The binder covers a face of its target built mostly from strands and loops, where greasy side chains sit among lysines and polar groups. The target is a translation elongation factor EFTu-like domain-containing protein from Candidatus Curtissbacteria, and the binder is an antibody Fv, a heavy and a light variable domain. The structures and binding outcomes described here are all computer predictions; none has been measured.

Target sequence: MITNQKVGTVTHYYDKIQVAVVKLTKGDLKIGDKVEFLDKSGSPFTQTVSSMQIEHANIDIAKSGDEFGLKTEKPVKTNSPITKVA

Starting binder, heavy and light chains: VH: QVQLVQSGAEVKKPGSSVKVSCKASGGSFNKYAISWVRQAPGQGLEWMGGIIPKRGTTNYAQKFQGRVTITADESTSTAYMELSSLRSEDTAVYYCARDDYYDEPGFLYFYAEMDIWGQGTTVTVSS VL: QSALTQPASVSASPGQSITISCTGTSSDDVISNGVSWYQQHPGKAPKLLIFDVNKRPSGVSHRFSGSKSGNTASLTISGLQAEDEADYYCSSPTFEDGIVFGTGTKVTVL

Backbone model:
């Protein structure tokens, strides 16, 4: 059973287009993975990774060390963890 | 007084190319993005692509990938759109428009806040 | 390919209020908080009326207002006047594909 694992931090949030800027520090993220964010109130919510970009191009996989945009389903708290969920 | 002034109307044959210019005056060309939007007769607005002149970064609508090239010349404050392999359905008015953008680590996007528009350039493609 | 859905036409009498919808599909795009609206009179370039859902540029009448709920943005024109007869387009930034426009709405003042 895979436990929740922090994989990075949300460094900025752009509400206009609902995009979190994520710095990945551990593991990878792929389109279709499930992740947990904290919303603006600090409450957790889970979503599927549906869209990611690095350097102005869509990507299917983000790797440790990457800083990239990730489309979110609702607003995310800045300076909060992003956690990979089973 | 910020203005975008476009080159004049063009009549082209199928299979040829057209290059439309868009010169900015009265403003900071390198502070903004330039988008290109076309409108066929009796039809709606269609985004073709855009450029961030400061970076030279472009983004093209999927429909026009491979046929459109957007460039900018910072020294003359002019953006260009070139559409190749013209067909009769490319007959349209072509607009340039100024837009805002974010340029952040990890991603870049155009705002879709086009506050200044060129006067339009009519391109007619006929045999 | 992708377009935001708008009604093809709307008509009303002077002094009435109208609302134009702009809807993304679940298969295409979610309308963002950067949605904007443009007015276009025949033979003229589009004019920005609303940006960031509900903000008006300087010089745009307060009769124009915008809102968004879920995946639908709305433009409301109150106190309809003859000069409001025009085509109206919504537009949204996208994360993936640049900018998308709506299909356009012709407003007729009766």
């Amino acid at each position: 059973m895979i436990t929740n694992q922090k994989v990075g931090t949300v460094t900025h949030y752009y509400d206009k287009i609902q995009v979190a800027v994520v710095k990945l520090t551990k593991g990878d993220l792929k389109i279709g993975d499930k992740v947990e964010f904290l919303d603006k109130s600090g409450s957790p919510f889970t979503q599927t990774v549906s869209s990611m970009q690095i350097e102005h191009a869509n990507i299917d996989i983000a790797k440790s060390g990457d800083e990239f945009g990730l489309k979110t389903e609702k607003p995310v708290k800045t300076n909060s963890p992003i956690t990979k969920v089973a | 007084q910020v203005q975008l002034v476009q080159s004049g109307a063009e009549v082209k044959k199928p299979g040829s190319s057209v290059k439309v210019s868009c010169k900015a005056s009265g403003g900071s060309f390198n502070k903004y993005a330039i988008s290109w939007v076309r409108q066929a007769p009796g039809q709606g607005l269609e985004w073709m692509g855009g450029i961030i002149p400061k970076r030279g970064t472009t983004n093209y609508a999927q429909k026009f990938q491979g046929r459109v090239t957007i460039t900018a010349d910072e020294s003359t404050s002019t953006a260009y759109m070139e559409l190749s392999s013209l067909r009769s359905e490319d007959t349209a008015v072509y607009y340039c428009a100024r837009d805002d953008y974010y340029d952040e680590p990890g991603f870049l996007y155009f705002y879709a806040e086009m506050d200044i528009w060129g006067q339009g350039t009519t391109v007619t493609v006929s045999s | 390919q992708s377009a935001l859905t708008q009604p093809a036409s709307v008509s009303a009498s002077p002094g009435q209020s109208i609302t134009i919808s702009c809807t993304g599909t679940s298969s295409d795009d979610v309308i963002s908080n950067g949605v904007s609206w443009y007015q276009q009179h025949p033979g003229k370039a589009p004019k920005l009326l609303i940006f960031d859902v509900n903000k008006r540029p300087s010089g745009v009448s307060h009769r124009f207002s915008g809102s968004k709920s879920g995946n639908t943005a709305s433009l409301t024109i109150s106190g309809l006047q003859a000069e409001d007869e025009a085509d109206y387009y919504c537009s949204s930034p996208t994360f993936e594909d640049g900018i998308v426009f709506g299909t356009g709405t012709k407003v007729t003042v009766l």

Residues are numbered sequentially along each chain. In the starting model, heavy Phe107 lies against target Tyr14, Ile17, Val19 and Val21, while light Phe95 spreads over target Val19, Ser51, Met52, Gln53, Gly69 and Lys71. Acidic side chains pair with target lysines: heavy Glu113 and light Asp52 with Lys16, light Glu96 with Lys71. This starting binder is the first template. Each mutant is compared with the current template and replaces it only if predicted to bind better.

## Mutant 1: heavy 102, heavy 106, light 28

The replacements are heavy tyrosine 102 to phenylalanine, heavy glycine 106 to glutamine and light aspartate 28 to lysine. This variant looks like a much better binder than the template, by prediction, and all three are carried forward. Heavy Phe102 still packs on target Tyr14, as the tyrosine did. Heavy Gly106 offers only a backbone pairing with target Glu55; Gln106 keeps it, adds another with His56, and lays its side chain on Val21 and Phe68. That extra reach, which glycine lacks, probably helps. Light Lys28 only grazes target Lys71, where Asp28 had no steady contact.

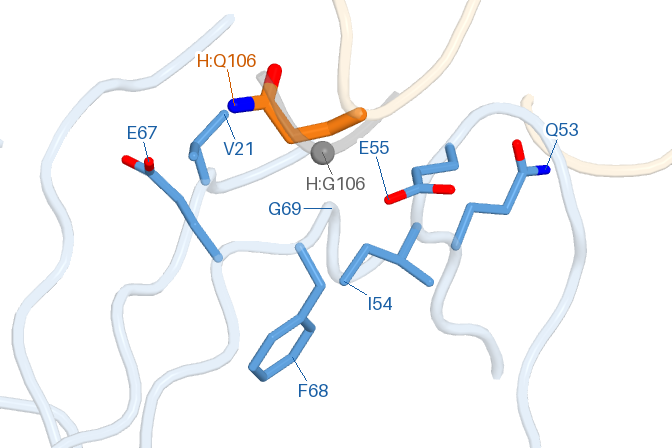
Heavy glycine 106 to glutamine, with the old side chain in gray, the new one in orange and target residues, including Val21, Glu55 and Phe68, in blue. The close-ups each come from a single predicted structure, whose polar contacts are dashed; the text follows the consensus of the predictions, so the two can differ.

## Mutant 2: heavy 109, light 33, light 95

Here heavy tyrosine 109 becomes phenylalanine, light asparagine 33 becomes aspartate and light phenylalanine 95 becomes leucine. The binder bearing them is predicted to stick to the target far worse than the template, which stays. Heavy Phe109 keeps its packing on target Lys16 and Ile17. Light Asn33 had hydrogen-bonded to the backbone of target Asp15 and paired with Lys16 through its own backbone; Asp33 loses both and sits near Asp15, where two negative charges plausibly repel. Light Leu95 keeps its backbone hydrogen bond to Gln53 but gives up Met52, Gly69 and Lys71. The three effects cannot be separated.

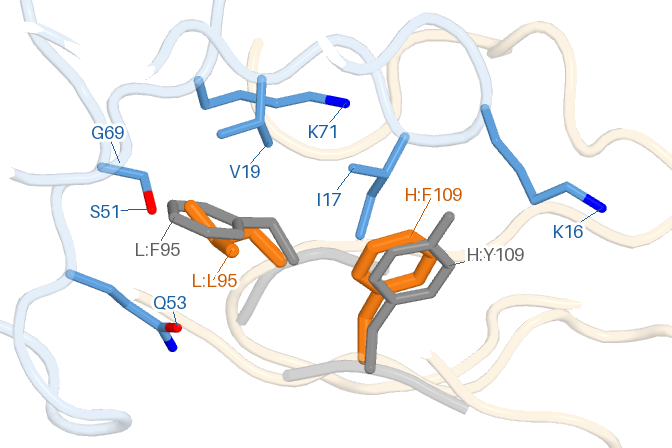
Light phenylalanine 95 to leucine and heavy tyrosine 109 to phenylalanine, with target residues including Lys16, Ile17, Val19 and Gln53.

## Mutant 3: heavy 106, light 34, light 96, light 98

This mutant carries heavy glutamine 106 to lysine, light glycine 34 to leucine, light glutamate 96 to serine and light glycine 98 to threonine. Once they are adopted, the binder is predicted to bind the target much more loosely, so the template is unchanged. Heavy Lys106 gains a salt bridge with target Glu67 but leaves Val21 and Phe68. Light Leu34 newly packs on Lys16 and Ile17. Light Ser96 loses the salt bridge with Lys71 and merely brushes Ser50, perhaps because it is short and uncharged. Light Thr98 has no steady contact, and the whole binder shifts on the target, which blurs any single cause.

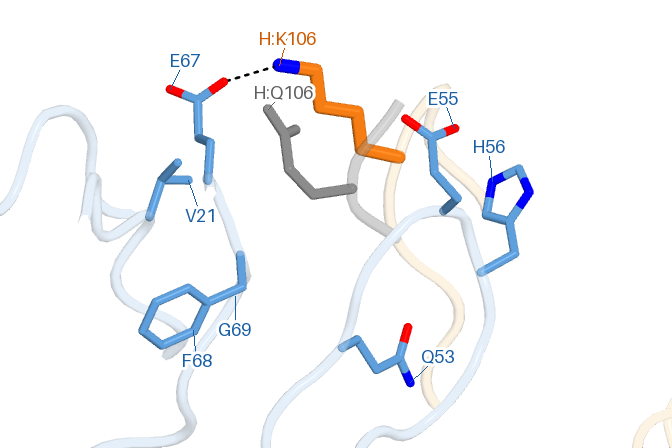
Heavy glutamine 106 to lysine, with target residues including Val21, Glu55, Glu67 and Phe68.

## Mutant 4: heavy 108, light 52, light 93

The replacements are heavy leucine 108 to isoleucine, light aspartate 52 to glutamate and light proline 93 to glutamate. Following them, this binder is expected to bind the target far less tightly, and the template stays. In the template, heavy Leu108 packs on target His56, light Asp52 forms a salt bridge with Lys16, and light Pro93 packs on Ile17. The mutant's predicted placement is too uncertain to read new contacts from. One possible factor is that Glu93 puts a charge where a greasy residue had met Ile17.

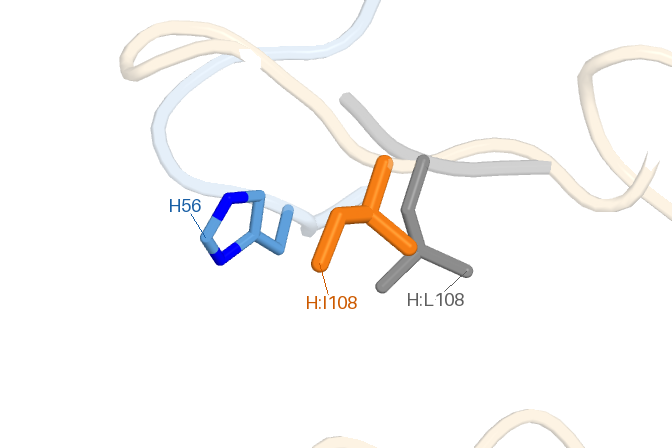
Heavy leucine 108 to isoleucine, with target His56.

## Mutant 5: heavy 108, light 32, light 95

Now heavy leucine 108 becomes alanine, light serine 32 becomes aspartate and light phenylalanine 95 becomes isoleucine. The variant looks like a much worse binder than the template in the predictions, and nothing is carried forward. The template's heavy Leu108 covers target His56, its light Ser32 hydrogen-bonds to the backbone of Lys16 and touches Ile17, and its light Phe95 spans Val19 to Lys71. Again the model gives no dependable placement, so the replaced contacts cannot be followed. Alanine and isoleucine are both smaller than what they replace, which may leave the surface less well covered.

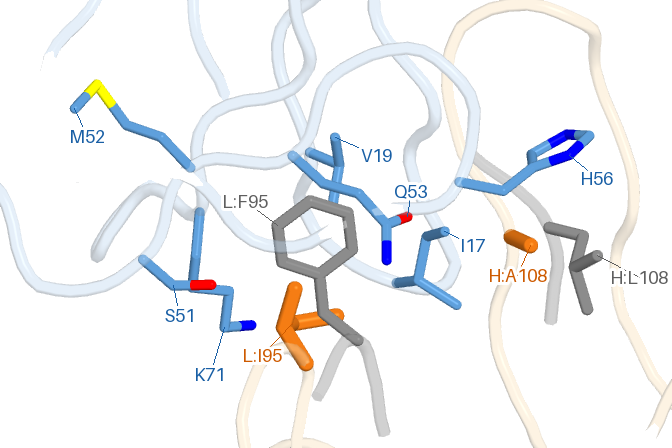
Light phenylalanine 95 to isoleucine and heavy leucine 108 to alanine, with target residues including Val19, Gln53, His56 and Lys71.

## Mutant 6: heavy 55, light 30, light 96

The replacements are heavy arginine 55 to tyrosine, light valine 30 to glycine and light glutamate 96 to threonine. The binder bearing them is predicted to stick to the target better than the template, and it becomes the new one. Heavy Arg55 had no steady contact; Tyr55 packs on target His56, where its aromatic ring likely suits the histidine. Light Thr96 gives up the salt bridge with Lys71 but stays on Ser51, adds Asn58 and hydrogen-bonds to Asn58 through its backbone. Light residue 30 touches nothing steadily before or after.

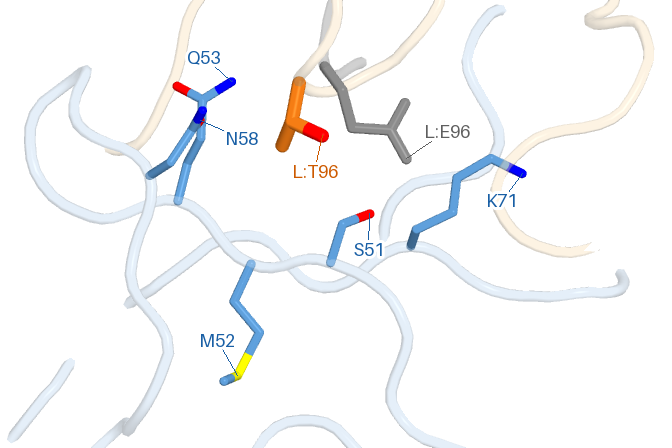
Light glutamate 96 to threonine, with target residues including Ser51, Asn58 and Lys71.

## Mutant 7: heavy 104, heavy 106, light 31, light 32

This mutant combines heavy glutamate 104 to aspartate, heavy glutamine 106 to lysine, light isoleucine 31 to valine and light serine 32 to phenylalanine. Once they are adopted, the binder is predicted to bind the target more tightly, and all four join the template. Heavy Asp104 keeps its backbone hydrogen bond to target His56 and gains a hydrogen bond to Tyr14. Heavy Lys106 holds its backbone pairing with Glu55 and His56 but drops its side-chain packing. Light Val31 and Phe32 have no steady contact. Elsewhere heavy Thr57 now packs on and hydrogen-bonds to His56, while heavy Glu113 loses its salt bridge with Lys16. The added polar contacts may outweigh the losses, though no one replacement can be credited.

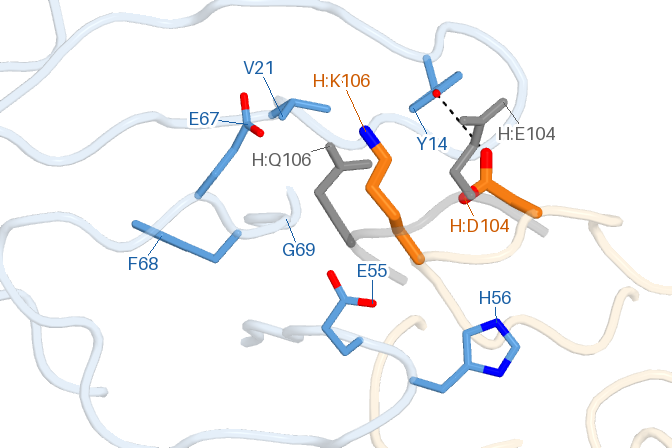
Heavy glutamine 106 to lysine and heavy glutamate 104 to aspartate, with target residues including Tyr14, Glu55, His56 and Phe68.

## Mutant 8: heavy 28, heavy 106, light 34

Here heavy serine 28 becomes threonine, heavy lysine 106 becomes glutamine and light glycine 34 becomes leucine. Following these replacements, this binder is predicted to bind the target about as tightly as the template, which is kept. Heavy residue 28 makes no steady contact in either form, and heavy Gln106 repeats lysine's backbone pairing with target Glu55 and His56. Light Leu34 packs on Lys16, and light Asn33 gains a hydrogen bond to that residue's backbone, but light Asp52 loses its salt bridge there. These changes around Lys16 may roughly cancel.

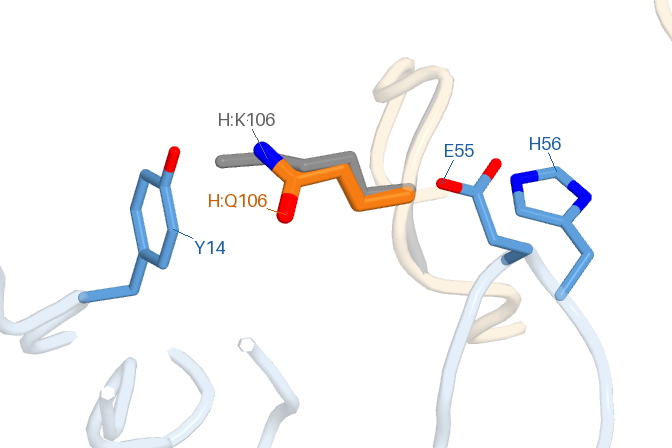
Heavy lysine 106 to glutamine, with target Tyr14, Glu55 and His56.

## Mutant 9: heavy 105, heavy 109, light 96

The replacements are heavy proline 105 to arginine, heavy tyrosine 109 to tryptophan and light threonine 96 to leucine. The variant looks like a far worse binder than the template, by prediction, and the template stands. There, heavy Pro105 just grazes target Glu55 and His56, heavy Tyr109 packs on Ile17, and light Thr96 hydrogen-bonds to Ser51 and, through its backbone, to Asn58. The mutant has no reliable modelled placement. Leucine's side chain cannot hydrogen-bond to Ser51 as threonine's does, which may contribute.

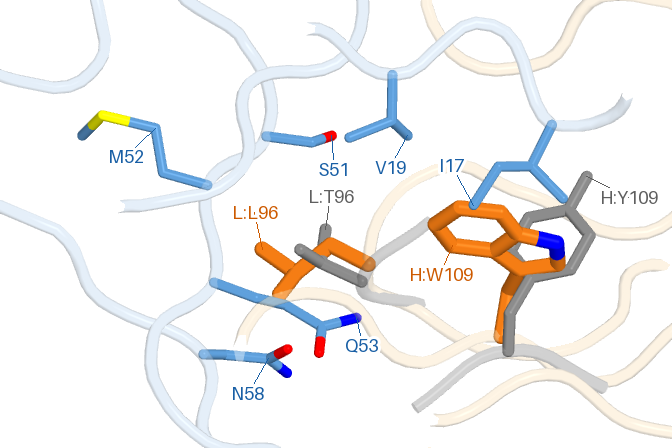
Light threonine 96 to leucine and heavy tyrosine 109 to tryptophan, laid onto the earlier design's pose, with target residues including Ile17, Ser51 and Asn58.

## Mutant 10: heavy 57, heavy 111, light 28

This mutant has heavy threonine 57 to isoleucine, heavy tyrosine 111 to arginine and light lysine 28 to glutamate. The binder bearing them is predicted to stick to the target worse than the template, which remains in place. Heavy Ile57 still packs on target His56 but loses threonine's hydrogen bond. Heavy Tyr111 had packed on Lys16 and Ile17; Arg111 instead brings a positive charge close to Lys16. Light Glu28 hydrogen-bonds to Ser50 yet sits near the like-charged Glu73. Repulsion at these two sites is a reasonable suspect.

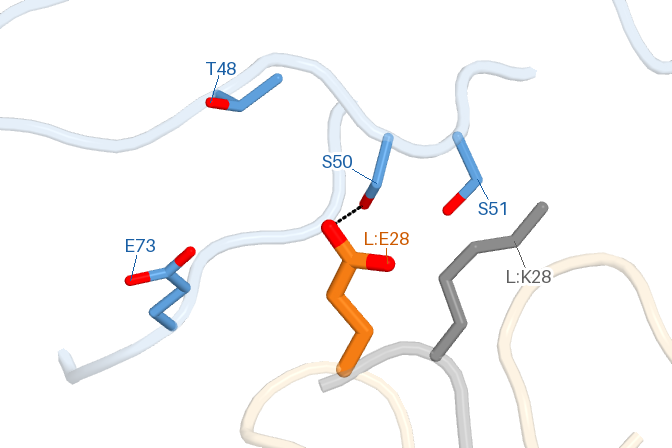
Light lysine 28 to glutamate, with target Thr48, Ser50, Ser51 and Glu73.

## Mutant 11: heavy 107, heavy 111, light 95

Now heavy phenylalanine 107 becomes proline, heavy tyrosine 111 becomes leucine and light phenylalanine 95 becomes isoleucine. Once these are adopted, the binder is predicted to bind the target much more loosely, and the template does not change. Heavy Pro107 leaves target Val21, Phe68 and Gly69 and loses the backbone hydrogen bond to His56. Heavy Leu111 keeps Lys16 but not Ile17. Light Ile95 slides to Ser50, Lys71, Thr72 and Glu73 as the binder shifts. Losing three aromatic rings at once probably costs a good deal of contact surface.

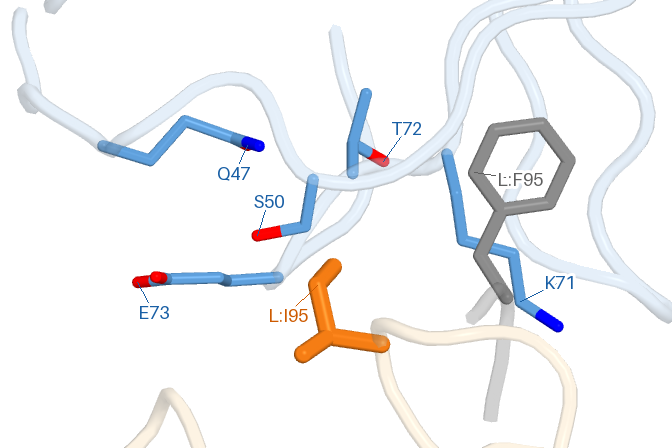
Light phenylalanine 95 to isoleucine, with the old binder laid onto the new pose and target residues including Ser50, Lys71 and Glu73.

## Mutant 12: heavy 55, heavy 107, heavy 108

The replacements are heavy tyrosine 55 to histidine, heavy phenylalanine 107 to tyrosine and heavy leucine 108 to tyrosine. Following them, this binder is expected to bind the target far less tightly, so the template is retained. Heavy His55 still packs on target His56. Heavy Tyr107 moves off Tyr14, Val21 and Phe68 toward Val19, Gln53 and Lys71, with a new hydrogen bond to Ser51; its polar hydroxyl may suit the greasy site poorly. Heavy Tyr108 even gains contacts, including a hydrogen bond to Asn58, so more contacts do not guarantee a better prediction.

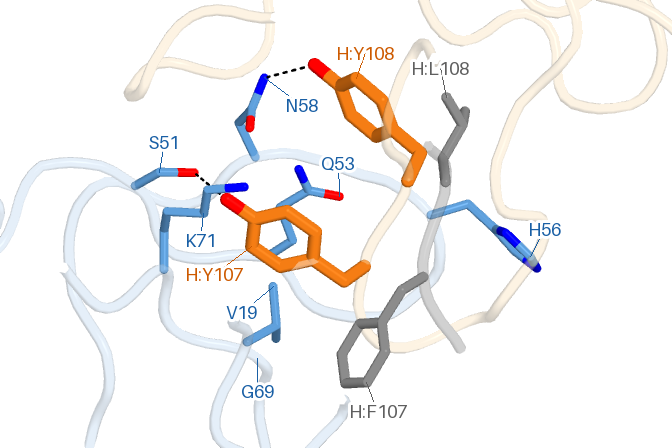
Heavy phenylalanine 107 to tyrosine and heavy leucine 108 to tyrosine, with target residues including Val19, Ser51, His56 and Asn58.

## Mutant 13: heavy 104, heavy 109, heavy 111, light 97

This mutant carries heavy aspartate 104 to glutamate, heavy tyrosine 109 to isoleucine, heavy tyrosine 111 to serine and light aspartate 97 to arginine. The variant looks like a much worse binder than the template, by prediction, and none is kept. Heavy Glu104 preserves the hydrogen bonds to target Tyr14 and His56, and heavy Ile109 still packs on Ile17. Heavy Ser111, however, loses Lys16 and Ile17 altogether, probably because it is too small to cover them. Light residue 97 has no steady contact in either form.

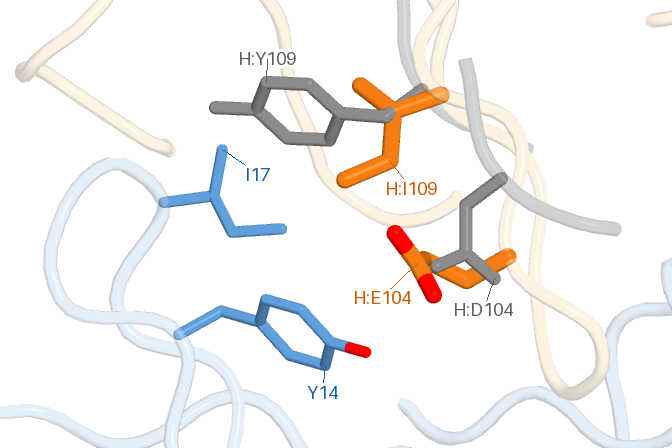
Heavy aspartate 104 to glutamate and heavy tyrosine 109 to isoleucine, with target Tyr14 and Ile17.

## Mutant 14: heavy 107, light 27, light 32

Here heavy phenylalanine 107 becomes tryptophan, light serine 27 becomes leucine and light phenylalanine 32 becomes tryptophan. The binder bearing them is predicted to stick to the target worse than the template, which stays. Heavy Trp107 keeps every contact of the phenylalanine, including the backbone hydrogen bond to target His56, and adds Gln53. Neither light-chain residue touches the target steadily, before or after. The contacts therefore do not explain the drop; tryptophan's extra bulk at 107 is only a possible cause.

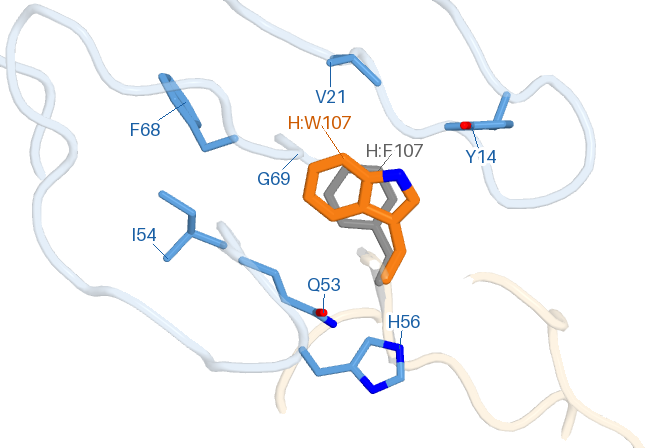
Heavy phenylalanine 107 to tryptophan, with target residues including Tyr14, Val21, Gln53 and Phe68.

## Mutant 15: heavy 57, heavy 105, heavy 108

The replacements are heavy threonine 57 to proline, heavy proline 105 to methionine and heavy leucine 108 to isoleucine. Once they are adopted, the binder is predicted to bind the target much more loosely, and the template is unchanged. Heavy Pro57 still packs on target His56 but, lacking a hydroxyl, cannot keep threonine's hydrogen bond. Heavy Met105 gains a backbone hydrogen bond to His56, and heavy Ile108 matches leucine's contacts. Neighboring heavy Phe107 loses Val21, Phe68 and its backbone hydrogen bond to His56, though which replacement disturbs it is unclear.

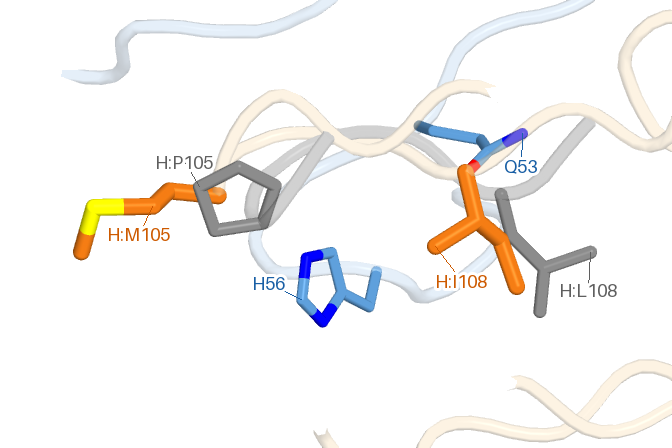
Heavy leucine 108 to isoleucine and heavy proline 105 to methionine, with target Gln53 and His56.

## What this target wants from a binder

The best design overall is mutant 7, predicted to bind far better than the starting binder.

Final binder, heavy and light chains: VH: QVQLVQSGAEVKKPGSSVKVSCKASGGSFNKYAISWVRQAPGQGLEWMGGIIPKYGTTNYAQKFQGRVTITADESTSTAYMELSSLRSEDTAVYYCARDDYFDDPKFLYFYAEMDIWGQGTTVTVSS VL: QSALTQPASVSASPGQSITISCTGTSSKDGVFNGVSWYQQHPGKAPKLLIFDVNKRPSGVSHRFSGSKSGNTASLTISGLQAEDEADYYCSSPTFTDGIVFGTGTKVTVL

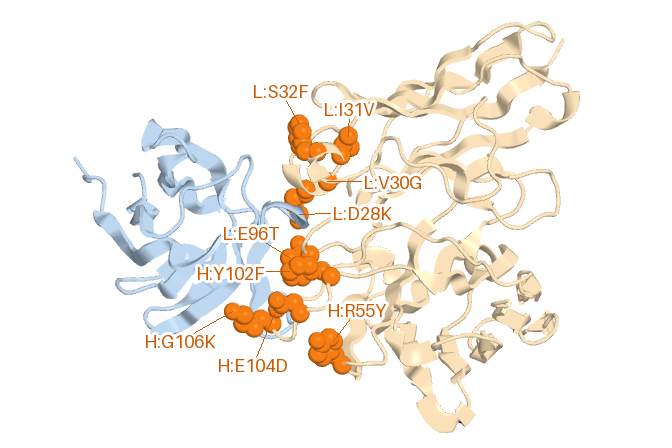
The whole final complex, with the target in pale blue, the binder in pale orange and the side chains that differ from the start as orange spheres.

The predictions favor two aromatic anchors. Heavy 107 does best as phenylalanine, over target Tyr14, Val21, Phe68 and Gly69; proline, tyrosine and tryptophan all appear in weaker mutants. Light 95 also favors phenylalanine, since leucine and isoleucine appear only in much weaker ones. Around them, the predictions favor tyrosine at heavy 109 and 111, near Ile17 and Lys16, and leucine at heavy 108, beside His56. Every mutant altering these positions also changed others, so each preference is suggestive rather than proven.

At the polar edge, heavy Tyr55 and Thr57 suit His56, and light Thr96 suits Ser51 and Asn58. Heavy 104 favors an acid that reaches Tyr14; aspartate is in the best design, but glutamate makes similar contacts. Heavy 106 accepts glutamine or lysine, provided its backbone keeps pairing with Glu55 and His56.

Charge deserves care: the predictions favor light Asp52 opposite Lys16, and speak against a positive charge at heavy 111 or a negative one at light 33, near Asp15. Finally, a contact list is only a guide, because some mutants keep or gain contacts and are still predicted to bind worse.